# A Minibinder Against a Bacterial DM2 Domain-Containing Protein

The target is a bacterial DM2 domain-containing protein, and the sequence used here may be just one domain of it. Its binding site is largely helical, with nonpolar side chains accompanied by lysines and arginines.

Target sequence: MKALTLSPQLAAVVGDKPLPRTEIVSKLWTYIKSKGLQDKVNKRMINADDKLKAVFGKPQVSMFEMAGLIGKHVK

Starting minibinder, 94 residues: SEEELADIRKLIERMARSKVPARRRMGRNFRRLFKLAANNPRLLRRLSNVFLVVHAMPDDILRENVGAVEEFLQEVLREEYGEDFEFEFDESDD

Binder helices 3 and 4 and their connecting loop cover target Val25, Trp29, Phe64 and Ala67, while helix 1 meets target Met1 and Arg21. All structures and binding effects described here are computed, not measured. Each mutant is made from, and compared with, the parent, meaning the best design so far.

## Helices 3 and 4 on the nonpolar surface

The mutation p.Asn65Thr replaces a helix 4 asparagine that only grazes target Arg44 and Met63. Taken alone, this mutant is predicted to bind more tightly than the parent, and it is carried forward. Thr65 rests against target Met63, and binder Val50 gains contact with target Phe64, although contacts with target Met66 and Arg44 are lost elsewhere. Threonine's methyl group probably suits methionine better than a polar amide does.

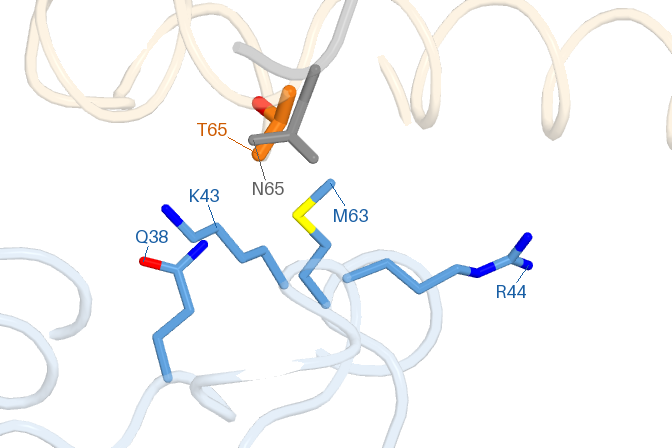
Binder p.Asn65Thr is shown with the old side chain in gray, the new one in orange, and target Gln38, Lys43, Arg44 and Met63 in blue. These views use one predicted model apiece and draw its polar contacts as dashes; only those that persist from model to model count as bonds in the text.

In helix 3, p.Val53Ala shortens a valine that touches target Trp29, Met63 and Ala67 and makes a backbone hydrogen bond to that tryptophan. Owing to this mutation, the modelled complex weakens greatly. Ala53 contacts only target Phe64, and binder Asn49 and Val50 lose their packing too. Alanine seems too small to hold the helix in place.

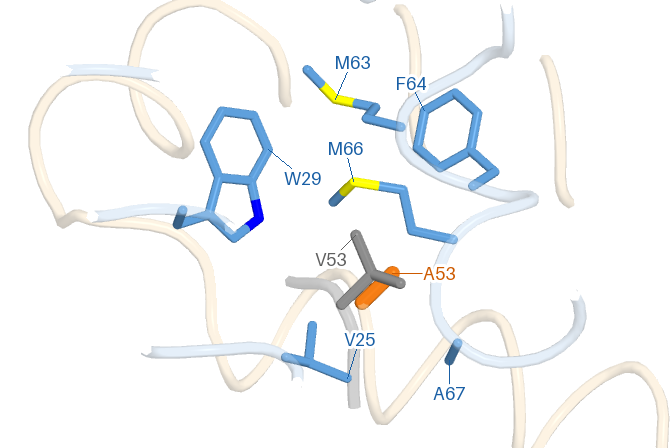
Binder p.Val53Ala is shown with target Trp29, Met63, Phe64 and Ala67.

The neighboring p.Leu52Tyr exchanges a leucine lying against target Arg21. Its computed effect on binding is roughly neutral, and the parent is kept. Tyr52 additionally reaches target Met1 and Thr22, but salt bridges to target Arg21 and Arg44 disappear elsewhere, so gains and losses may cancel.

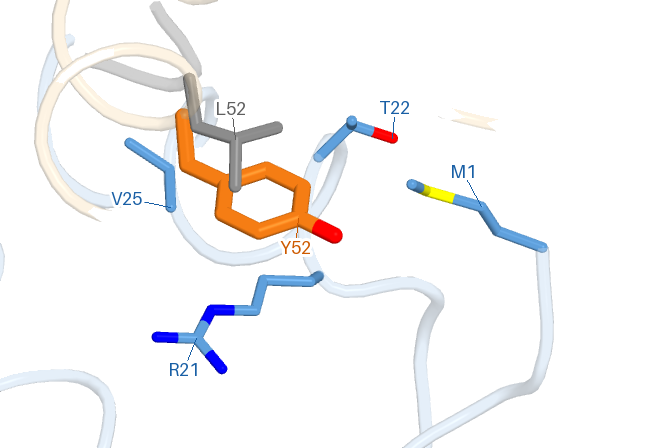
Binder p.Leu52Tyr is shown with target Met1, Arg21 and Thr22.

With p.Val53Ser, a small polar residue replaces the valine beside target Trp29, Met63 and Ala67. If this mutation is made, the binder is expected to bind far worse. Ser53 touches target Phe64 and hydrogen-bonds to the backbone of target Ala67, but leaves the tryptophan. The new bond apparently cannot repay the lost nonpolar packing.

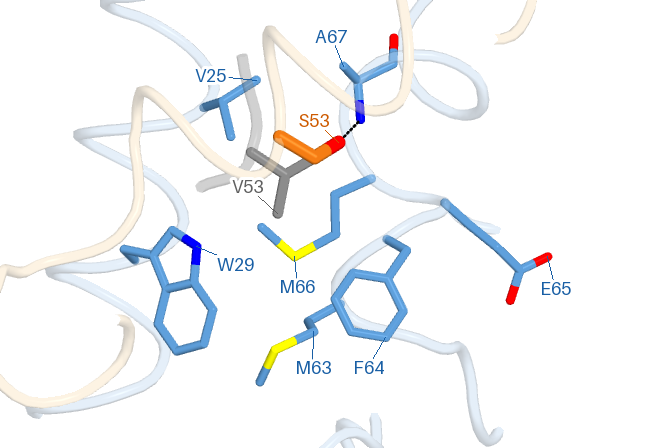
Binder p.Val53Ser is shown with target Trp29, Phe64 and Ala67.

The mutation p.Val53Phe puts an aromatic ring among the same target residues. Predicted affinity turns out much lower. Phe53 keeps the valine's packing partners and adds target Val25 and Met66, yet the backbone hydrogen bond is gone, as is packing by binder Asn49 and Val50. Since both smaller and larger residues fare badly, this position probably needs a close fit.

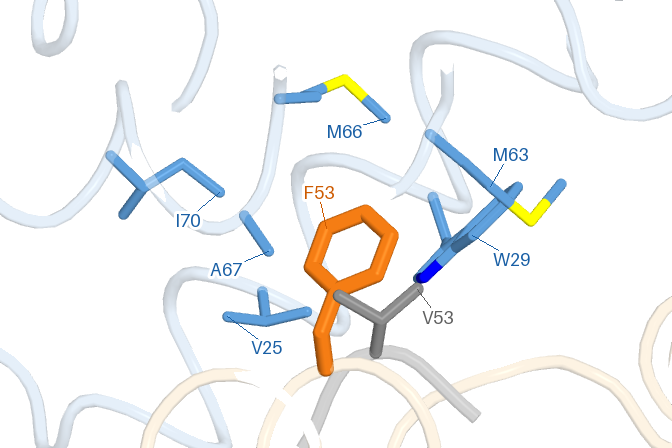
Binder p.Val53Phe is shown with target Val25, Trp29, Met63, Met66 and Ala67.

In helix 4, p.Val69Trp enlarges a valine that rests on target Phe64. On its own, this mutant is predicted to bind less tightly than the parent. Trp69 also reaches target Met63, but binder Met57 loses that partner, and binder Asn49 and Val50 lose theirs. The indole may crowd its neighbors off the surface.

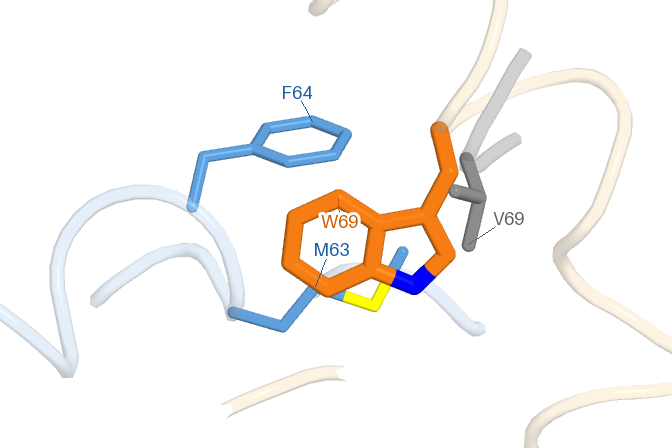
Binder p.Val69Trp is shown with target Met63 and Phe64.

## Around the nonpolar surface

The mutation p.Ala56His alters a helix 3 alanine facing target Val25 and Ser26. As a result, the modelled complex weakens. His56 keeps both partners and hydrogen-bonds to target Thr22, while helix 4 trades contacts at target Lys33 and Arg44 for others at Gln38 and Lys43. A bulky ring here may force the binder to sit differently.

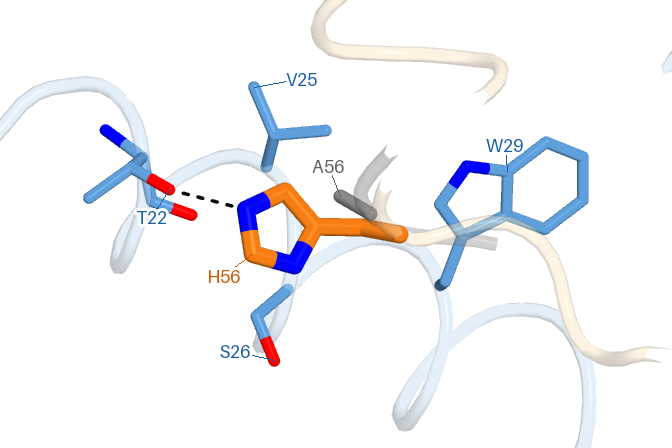
Binder p.Ala56His is shown with target Thr22, Val25 and Ser26.

In helix 4, p.Glu75Gln removes the charge from a glutamate paired with target Arg44. When its effect on binding is evaluated, the prediction is about neutral, and the parent stays. Gln75 has no lasting target contact, while binder Ala68 now meets the arginine. The salt bridge seems to add little, as is common for ion pairs exposed to water.

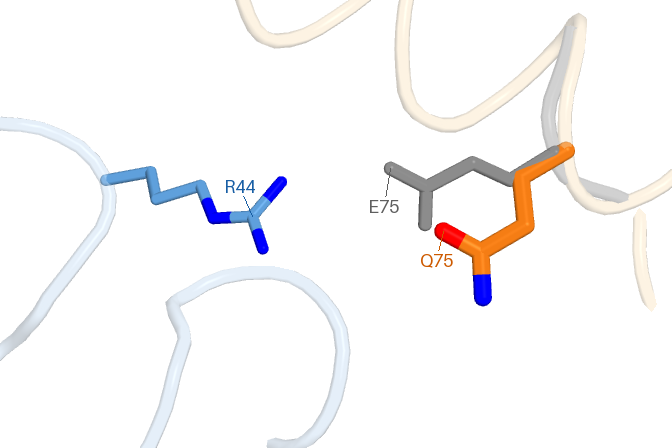
Binder p.Glu75Gln is shown with target Arg44.

One turn away, p.Phe72Glu puts an acid in place of a ring lying against target Phe64. With this change, the binder is expected to bind about equally well, and it is not adopted. Glu72 still touches that phenylalanine, and binder Glu71 takes over from Glu75 in pairing with target Arg44. An aromatic ring appears dispensable here.

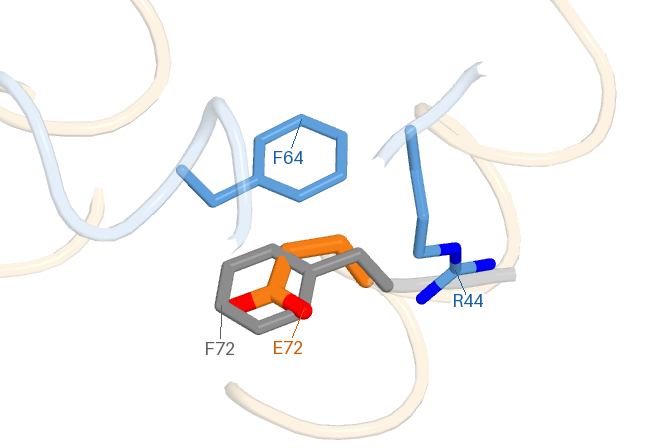
Binder p.Phe72Glu is shown with target Arg44 and Phe64.

In helix 1, p.Leu11Gln changes a leucine that merely brushes target Met1 and Thr22. Computed affinity comes out lower. Gln11 makes no persistent target contact, and binder Glu4 loses its salt bridge to target Arg21. Direct contacts explain little, though the leucine may help position helix 1.

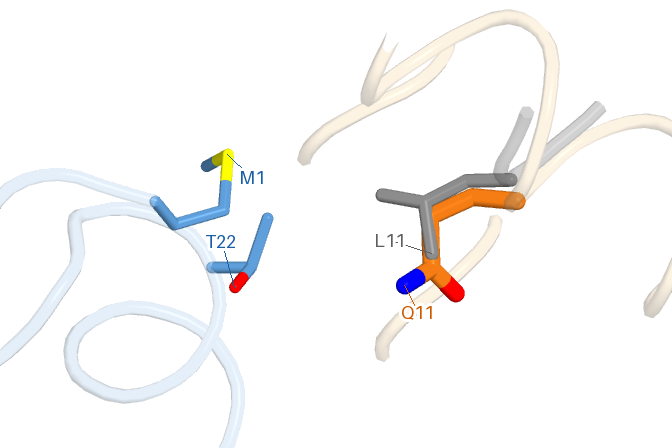
Binder p.Leu11Gln is shown with target Met1 and Thr22.

The mutation p.Phe72Trp enlarges the helix 4 ring that meets target Phe64. Taken alone, it is predicted to loosen binding. Trp72 finds no new partner, while binder Val50, Ile61 and Glu75 lose contact with target Phe64, Lys33 and Arg44, respectively. As glutamate is tolerated here, excess bulk is the likelier problem.

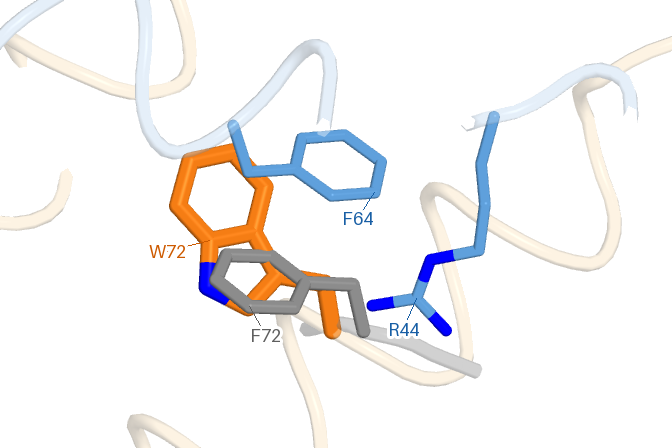
Binder p.Phe72Trp is shown with target Arg44 and Phe64.

Back in helix 3, p.Ala56Gly removes the methyl group facing target Val25 and Ser26. Owing to this mutation, the modelled complex strengthens, and the mutant becomes the parent. Gly56 only skims target Val25, Ser26 and Trp29. Binder His55 now settles on target Thr22, although binder Val53 leaves target Ala67. Losing the side chain may let the helix approach more closely, which also fits the histidine result.

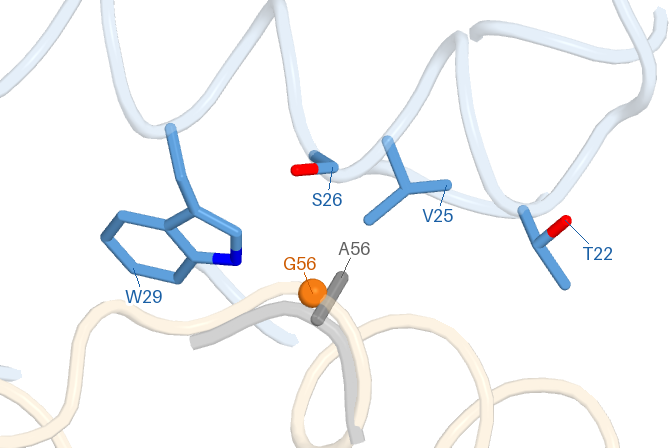
Binder p.Ala56Gly is shown with target Thr22, Val25, Ser26 and Trp29.

## Contacts from helix 4, helix 1 and the loop

On this parent, p.Val69Phe replaces the valine against target Phe64. The computed effect on binding is strongly unfavorable. Phe69 adds target Met63, but binder Val50 parts from target Phe64 and binder Ile61 from target Lys33. As with tryptophan, there seems to be too little room for a ring.

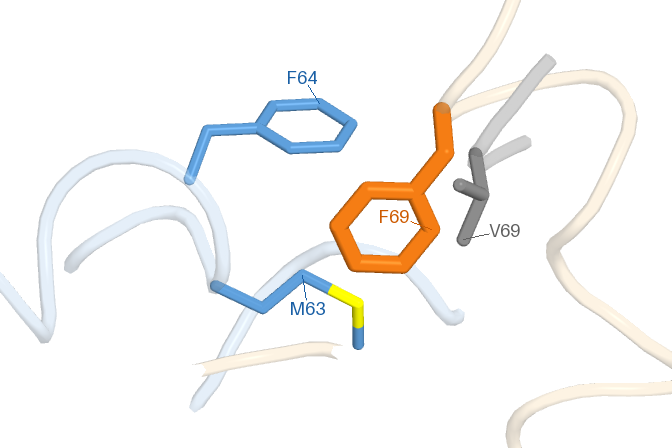
Binder p.Val69Phe is shown with target Met63 and Phe64.

In helix 1, p.Asp7Ala removes an aspartate that touches target Met1 and hydrogen-bonds to its backbone. If it is made, predicted binding is about as good as before, and the parent is retained. Ala7 hardly reaches the methionine and no other contact changes, suggesting that the hydrogen bond is worth little.

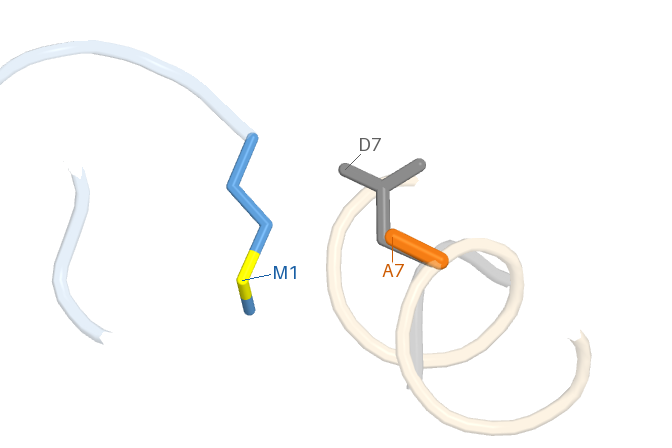
Binder p.Asp7Ala is shown with target Met1.

In the loop, p.Pro58Lys replaces a proline nestled against target Trp29 and Lys33. Predicted affinity turns out lower. Lys58 gives up both partners and instead touches and hydrogen-bonds to target Thr30. Proline probably supplies both a nonpolar face and loop rigidity, and a positive charge near target Lys33 may add a penalty.

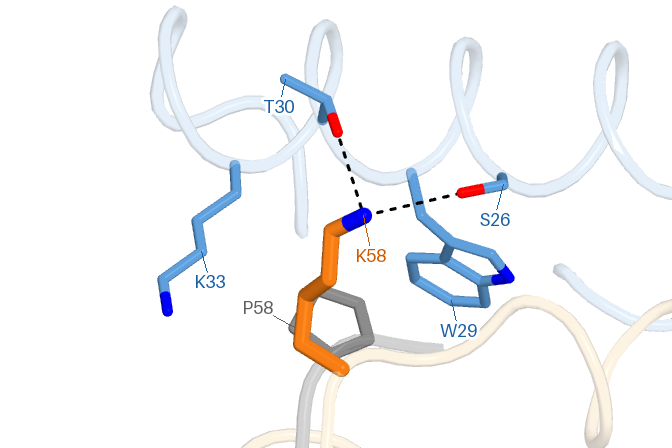
Binder p.Pro58Lys is shown with target Trp29, Thr30 and Lys33.

The adjacent p.Met57Trp changes a methionine that contacts target Trp29 and Met63. This mutant is predicted to bind far less tightly than the parent. It cannot be placed reliably on the target, so its contacts are unknown. A rigid indole may not fit where flexible methionine does.

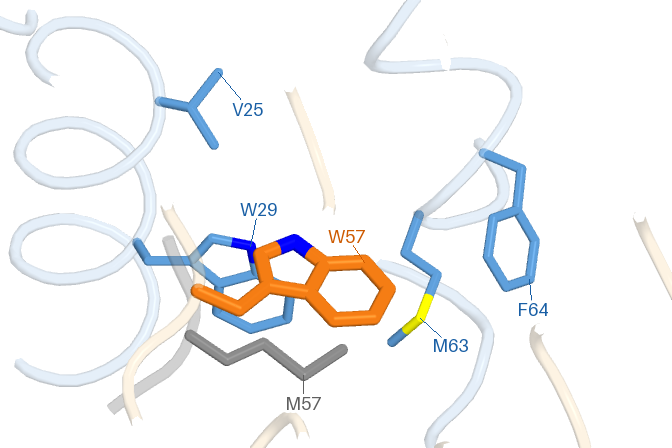
Binder p.Met57Trp is shown with target Val25, Trp29, Met63 and Phe64.

## The whole interface

The best design is p.Ala56Gly/p.Asn65Thr. It is predicted to bind far better than the starting design, and its interface is modelled with confidence.

Final sequence: SEEELADIRKLIERMARSKVPARRRMGRNFRRLFKLAANNPRLLRRLSNVFLVVHGMPDDILRETVGAVEEFLQEVLREEYGEDFEFEFDESDD

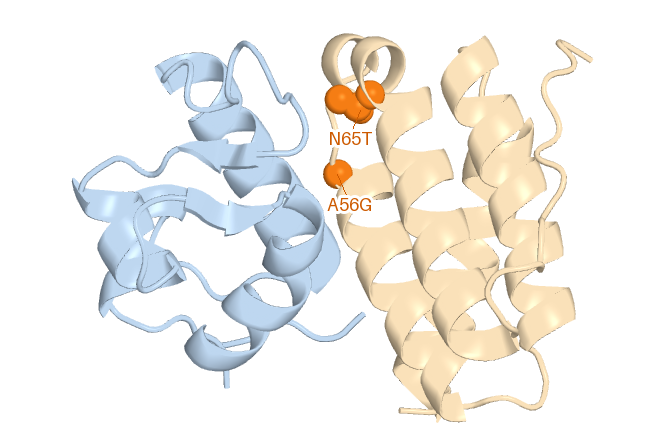
The final complex is shown with the target in pale blue, the binder in pale orange, and the changes p.Ala56Gly/p.Asn65Thr as orange spheres.

The predictions favor closely fitted nonpolar side chains over target Trp29, Met63 and Phe64: valine at binder positions 53 and 69, methionine at 57 and proline at 58. They also favor threonine at binder position 65, glycine at 56, and keeping leucine at 11. Binder positions 7, 52, 72 and 75 each tolerate a substitution, though without gain.

They disfavor shrinking binder Val53, putting lysine at 58, placing aromatic rings at 53, 56, 57 or 69, and enlarging the ring at 72. On this target, a side chain that touches more residues often costs contacts elsewhere, so the predictions favor fit over size.